The starting design is a 65-residue minibinder that lays two helices against its target, a CYTH domain-containing protein from Bacillota.

Target sequence: MNTEYEIRVLEIDKEKLIKKLEELGAEFKGDNEQKRYVYDIIPKEDGKWIRLRTNGRKTTLTYKNVVKTTIDGTKELEVEVSDFEKTNELLENMGIKSRGYQENKRTQYILNGVEIDIDSWPMIPTYVEIEGKNEEEVMNTLEILELPKDKVTTLDVDSVYKKYGIDLKDIKVLKFN

Starting design: QQLSEEELDALARMLFRLGMALRRRKRRAREAGDDDDAERAERAMEAVDRLFQMVLRMMERQRKQ

This is the structural model for those sequences.
Amino acid sequence: MNTEYEIRVLEIDKEKLIKKLEELGAEFKGDNEQKRYVYDIIPKEDGKWIRLRTNGRKTTLTYKNVVKTTIDGTKELEVEVSDFEKTNELLENMGIKSRGYQENKRTQYILNGVEIDIDSWPMIPTYVEIEGKNEEEVMNTLEILELPKDKVTTLDVDSVYKKYGIDLKDIKVLKFN
Amino acid sequence: QQLSEEELDALARMLFRLGMALRRRKRRAREAGDDDDAERAERAMEAVDRLFQMVLRMMERQRKQ
Repeated sequence: MNTEYEIRVLEIDKEKLIKKLEELGAEFKGDNEQKRYVYDIIPKEDGKWIRLRTNGRKTTLTYKNVVKTTIDGTKELEVEVSDFEKTNELLENMGIKSRGYQENKRTQYILNGVEIDIDSWPMIPTYVEIEGKNEEEVMNTLEILELPKDKVTTLDVDSVYKKYGIDLKDIKVLKFN
Repeated sequence: QQLSEEELDALARMLFRLGMALRRRKRRAREAGDDDDAERAERAMEAVDRLFQMVLRMMERQRKQ
């Protein structure tokens, strides 16, 4: 997979956007609630960490090892596990406690080969991600969807949270209520 | 001297590409535990994002003229 070009459009109306996507013939790809725990290894070592993640149907436990900040990047070892919460409990009973928990919701479409991901995260308004192979696809899709230009951003999620006065580093449990 | 539509489009594309590169730099820096480089990348990302938004608004104004 090559690096994709991705923008976010903040503060969208989810139902209105879904209606527009369906009118344009976009393909629905899924509606998922995503959850994850993150753990340090023991003893703690920068660049090495563990993630337990589920979308409700598939749960994976992943070891990550950022070998260096150079070209060859990250090594991964991943297994599928049967139960998200019981796996976390198992790790806790082995003395491996998570350092964080996060939830989000994602509704995914494909429009003319371009990914359209409607994301909801706790404490901020719903936004959409438009991801394509090049700048032209992404910017053309922005026009086709008639989304407001004043809400377009290239920032990542933690920087988006900062726009709303929220520093994710201060939040160990990021969940809906 | 106004920038042409073609020049604004080229600038928007350049800023978009730069924003993506800076996001990758920030992510790699955080995964490696290099907080100083992550912060430098984040500050640059914010500046590039502001410029990108400005260029998009300029393009929109010219189309309405």

On the binder's first helix, F16 and M20 rest against a target surface that includes Y5, E6 and T154, while R17, R23, K26 and R30 form salt bridges with acidic target residues. The second helix runs along the target's loop from V152 to L155, meeting it through M45, D49, F52, Q53 and L56. All structures and binding outcomes described here are computed, not measured. Each mutant is compared with the parent, the best design up to that point.

## Mutant 1: E42Q

In simulations of the complex, E42Q is predicted to bind about as favorably as the parent. E42, on the second helix, forms a salt bridge with target K162 and a hydrogen bond with S159, but lies near the like-charged D158. Glutamine keeps the hydrogen bond and gives up both the attraction and the repulsion, which may roughly cancel. The starting design remains the parent.

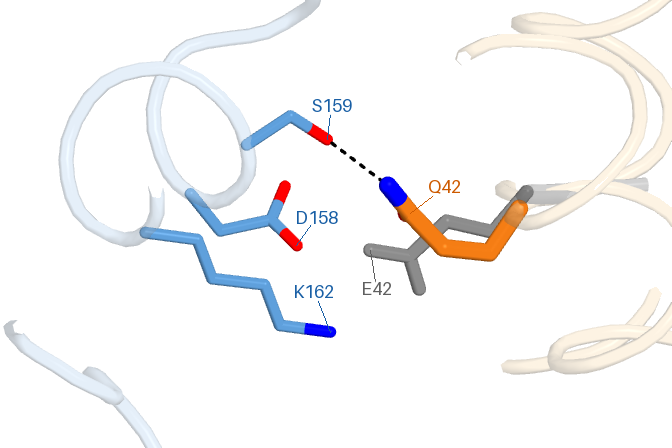
E42Q beside target D158, S159 and K162, with the old side chain in gray, the new one in orange and target residues in blue. The close-ups each come from a single predicted structure, whose polar contacts are dashed; the text counts only contacts that most of the models share.

## Mutant 2: A21R

With A21R, the predicted affinity for the target rises. Neither alanine nor arginine makes a lasting target contact from this first-helix position, and binder E42 loses its hydrogen bond to target S159, so the contacts do not explain the gain. A21R is carried forward in the new parent.

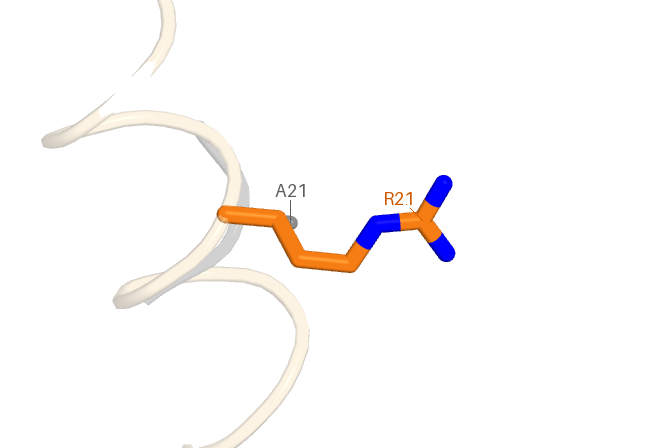
A21R, with no target residue near enough to be drawn.

## Mutant 3: L56I

The substitution under evaluation is L56I, and the resulting binder is predicted to be about as tight as the parent. Leucine on the second helix lies against target V152, whereas isoleucine lies against K149. One nonpolar contact seems to stand in for another, and L56 is retained.

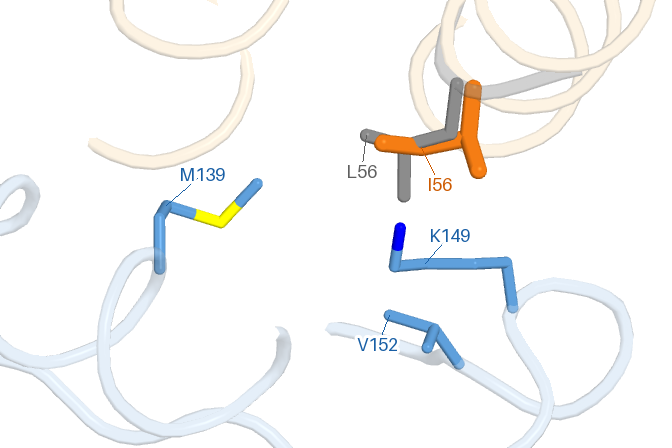
L56I with target M139, K149 and V152.

## Mutant 4: D49G

D49G gives a far worse binder in the prediction. From the second helix, aspartate hydrogen-bonds to target T153 and T154, including the backbone of T154, and fits against T153 and L155. Glycine has no side chain to do this and only grazes T154. A new hydrogen bond from binder Q53 to the backbone of target D150 evidently cannot replace the lost network, and glycine may also weaken the helix. D49 stays.

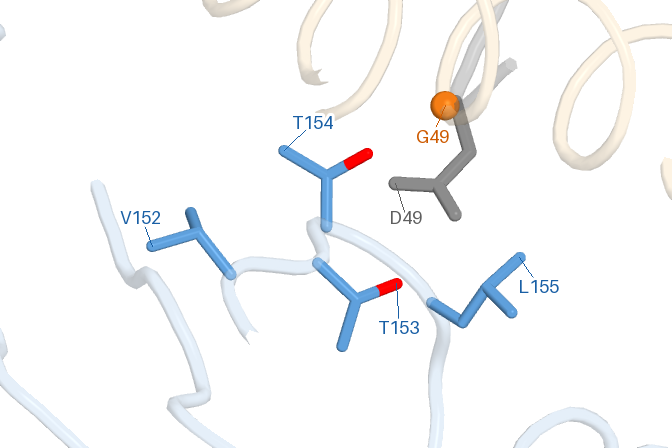
D49G with target V152, T153, T154 and L155.

## Mutant 5: R27K

Modelling places R27K about level with the parent. Neither basic side chain holds a steady contact with the target from this first-helix site, which probably explains the tolerance. Binder R28 gains a hydrogen bond to the backbone of target T70 without clear benefit, and the parent is unchanged.

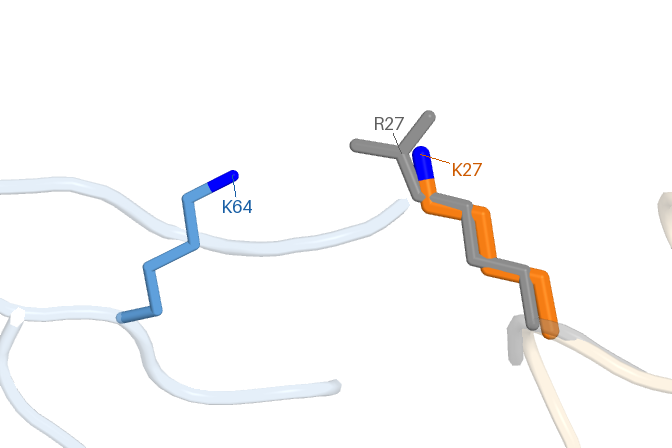
R27K with target K64.

## Mutant 6: R17L

In the simulated complex, R17L is predicted to bind less favorably than the parent. On the first helix, R17 lies against target Y5 and E135 and forms a salt bridge with the latter. Leucine preserves the packing but cannot pair with the carboxylate, which suggests that the charge contributes something that bulk alone does not. R17 is kept.

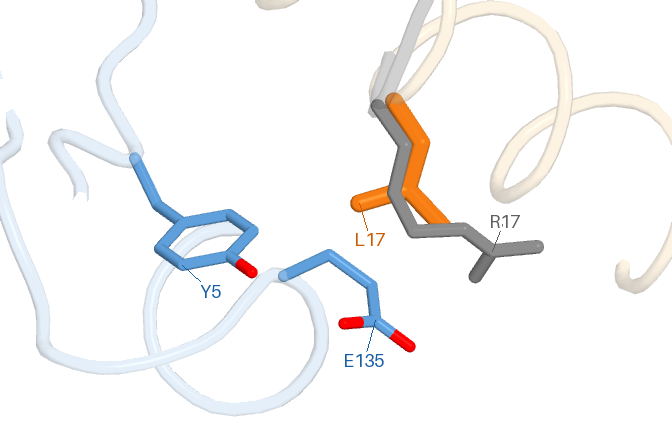
R17L with target Y5 and E135.

## Mutant 7: R30G

With R30G, the computed affinity stays about where it was. The first helix loses the salt bridge from R30 to target D158, and glycine puts no stable contact in its place. Salt bridges are therefore unlikely to be equally valuable; this one may be dispensable because binder K26 also pairs with D158. The substitution is not adopted.

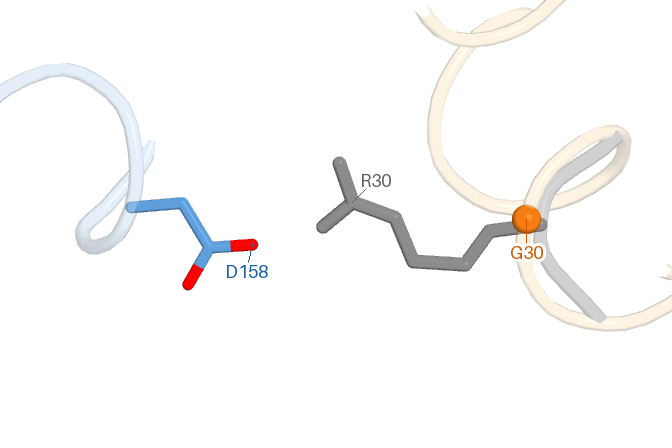
R30G with target D158.

## Mutant 8: K26D

Here the substitution is K26D, and the result is expected to be a looser binder than the parent. Lysine reaches from the first helix to rest against target D156, form salt bridges with D156 and D158, and hydrogen-bond to S159. Aspartate loses these interactions and sets a negative charge beside D156. Binder R30 picks up a salt bridge to that residue, apparently too little to offset the charge reversal. K26 stays.

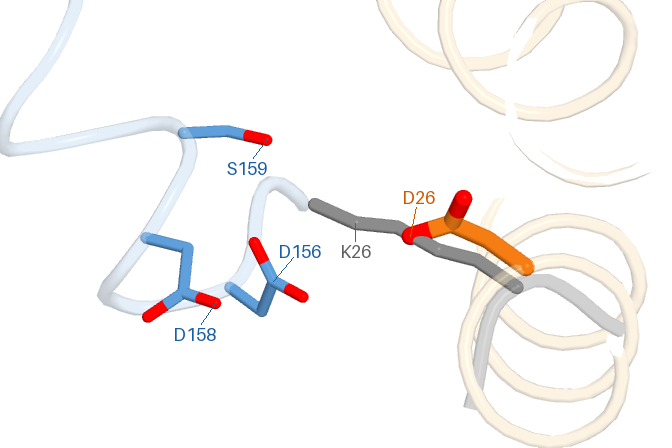
K26D with target D156, D158 and S159.

## Mutant 9: F52R

F52R yields a much poorer predicted binder. The phenylalanine ring on the second helix nestles against target M139, V152 and T154. Arginine offers only a hydrogen bond to the backbone of V152, and binder R13 and F16 lose some of their own packing. A flexible, charged side chain seems ill suited to this largely nonpolar patch, and the parent keeps F52.

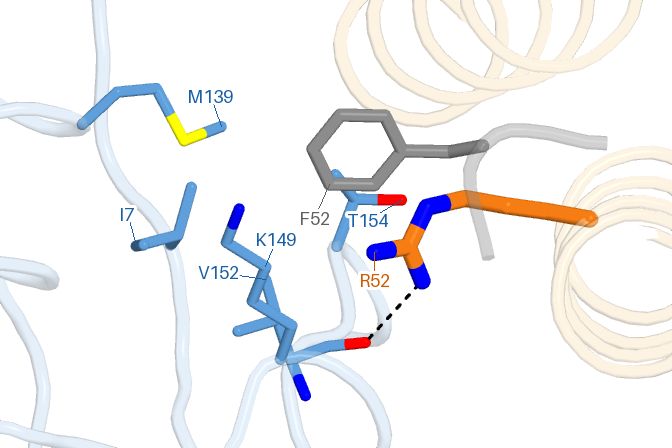
F52R with target I7, M139, K149, V152 and T154.

## Mutant 10: F52V

The calculations place F52V far below the parent. Valine is hydrophobic but short: it loses the ring's contacts with target M139 and V152 and merely brushes T154. Binder F16 and R17 also lose some packing, although R17 and Q53 gain hydrogen bonds. The site appears to require reach as well as nonpolar character, and F52 is retained.

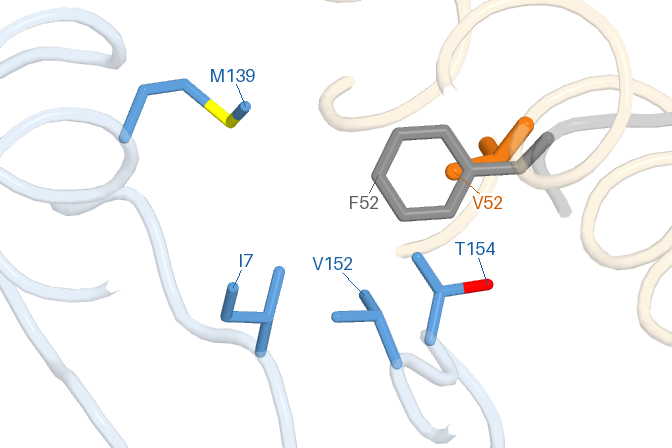
F52V with target I7, M139, V152 and T154.

## Mutant 11: F52Y

In simulations with the target, F52Y shows less favorable predicted binding than the parent. Tyrosine still lies against target T154, but no longer against M139 or V152. Keeping an aromatic ring may explain why the penalty is smaller than for arginine or valine, while the added hydroxyl is probably hard to accommodate among nonpolar neighbors. The parent is unchanged.

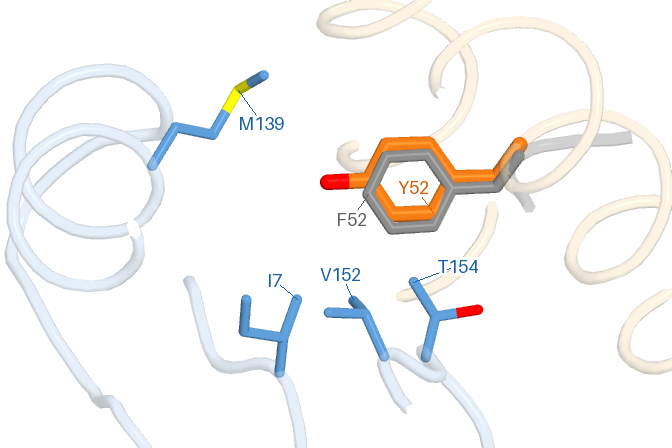
F52Y with target I7, M139, V152 and T154.

## Mutant 12: A32M

With A32M, the modelled affinity rises. Alanine on the first helix only skims target D46, G47 and V66. The longer methionine settles against V66 and K68, and binder R28 gains a hydrogen bond to the backbone of target V67. The gain plausibly comes from covering the valine and the hydrocarbon part of the lysine with a flexible, nonpolar side chain. A32M joins A21R in the new parent.

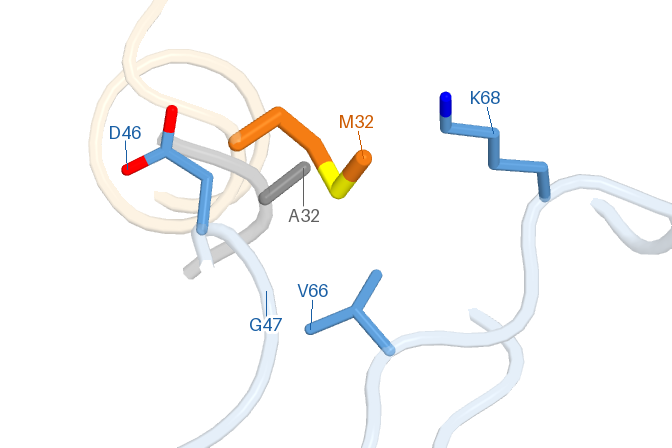
A32M with target D46, G47, V66 and K68.

## Mutant 13: F52Y

F52Y is now evaluated in the A21R+A32M background, and the result is again predicted to bind more loosely than its parent. Here phenylalanine contacts target I7, M139 and T154, whereas tyrosine contacts V152 and T154. Binder E60 also loses its packing against target K149. The M139 contact disappears with every replacement tried for F52, which suggests that it is part of what favors phenylalanine. F52 stays.

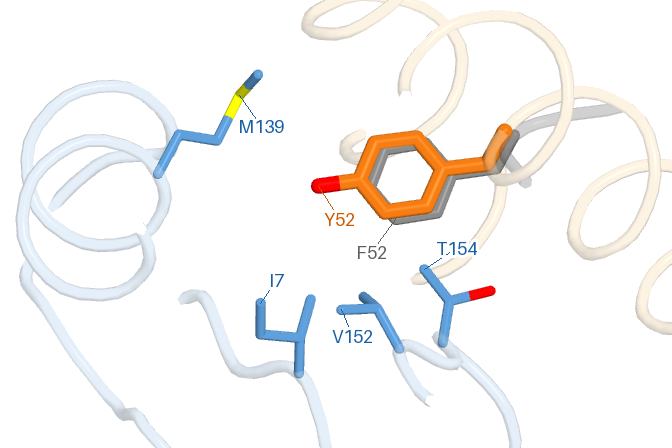
F52Y shown among target I7, M139, V152 and T154.

## Mutant 14: M32N

M32N makes a worse binder in the model. Where methionine packs against target V66 and K68, asparagine makes only glancing contact with these residues and D46, and binder E60 again loses touch with target K149. A shorter, polar side chain seems unable to cover the same surface, so M32 is kept.

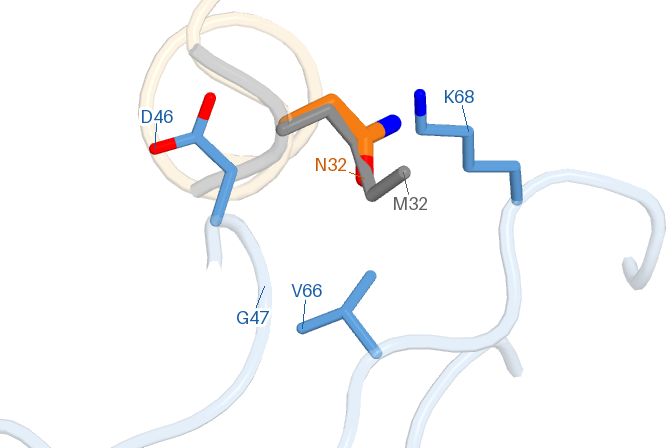
M32N with target D46, G47, V66 and K68.

## Mutant 15: E42Q

Computation places E42Q about level with the A21R+A32M parent. Glutamine removes both the salt bridge to target K162 and the like-charge contact with D158, and it adds a hydrogen bond to S159. Binder R23 gains a hydrogen bond to the backbone of target T154. As in the starting design, the changes appear to balance, and E42 remains.

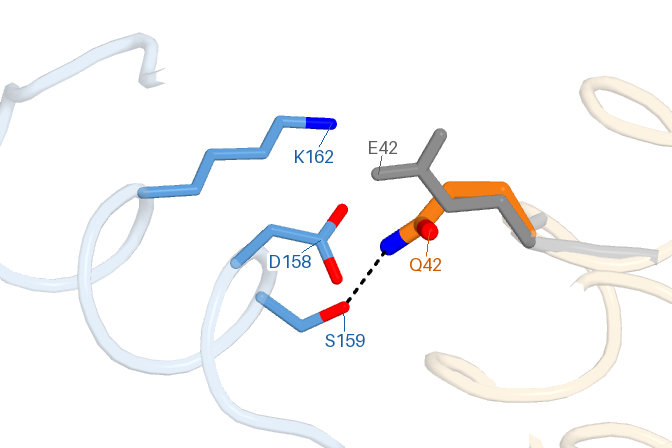
E42Q with target D158, S159 and K162.

## Mutant 16: M32R

From the simulated complex, M32R is expected to bind less favorably than the parent. Arginine gives up the packing against target V66 and K68 for faint contact with D46 and G47, and binder R28 loses its hydrogen bond to the backbone of target V67. Taken with alanine and asparagine, this suggests that length is useful here only when the side chain is also nonpolar. M32 is retained.

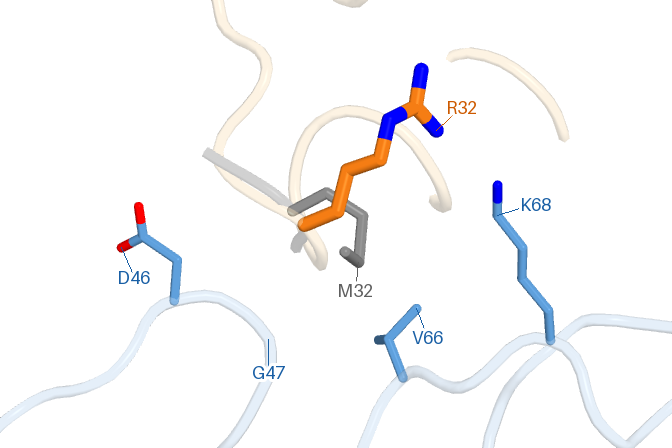
M32R with target D46, G47, V66 and K68.

## The resulting design

The best design overall is A21R+A32M. It is predicted to bind far better than the starting design, and its interface is modelled with confidence.

Final sequence: QQLSEEELDALARMLFRLGMRLRRRKRRAREMGDDDDAERAERAMEAVDRLFQMVLRMMERQRKQ

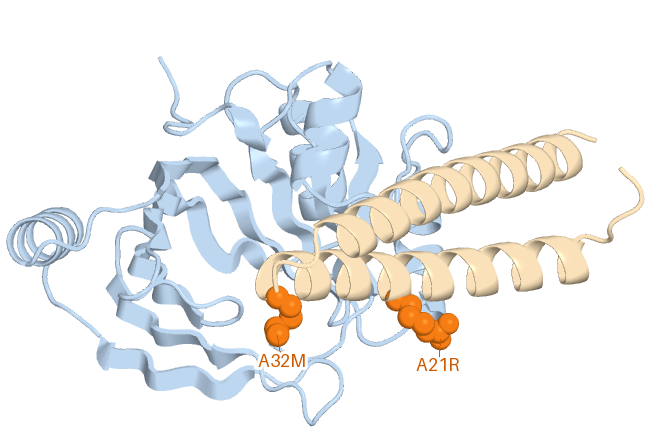
The whole final complex, with the target in pale blue, the binder in pale orange and the side chains changed by A21R+A32M as orange spheres.

The predictions favor a binder with two anchors on its second helix. Position 52 is best served by phenylalanine, lying against target M139 and T154, and position 49 by a hydrogen-bonding side chain such as aspartate, facing target T153 and T154. On the first helix, they favor positive charge at position 17, opposite target E135, and at position 26, opposite target D156 and D158, together with a long, nonpolar side chain such as methionine at position 32, against target V66 and K68. Arginine is preferred to alanine at position 21, for reasons the contacts do not reveal. Binder F16 and M20 also pack into the interface, but their importance is untested.

Binder positions 27, 30, 42 and 56 tolerate the single substitutions tried. The changes to avoid, according to the predictions, are a small or charged residue at position 52 and glycine at position 49 above all, followed by tyrosine at 52, loss or reversal of the positive charge at 17 or 26, and a short or polar side chain at 32.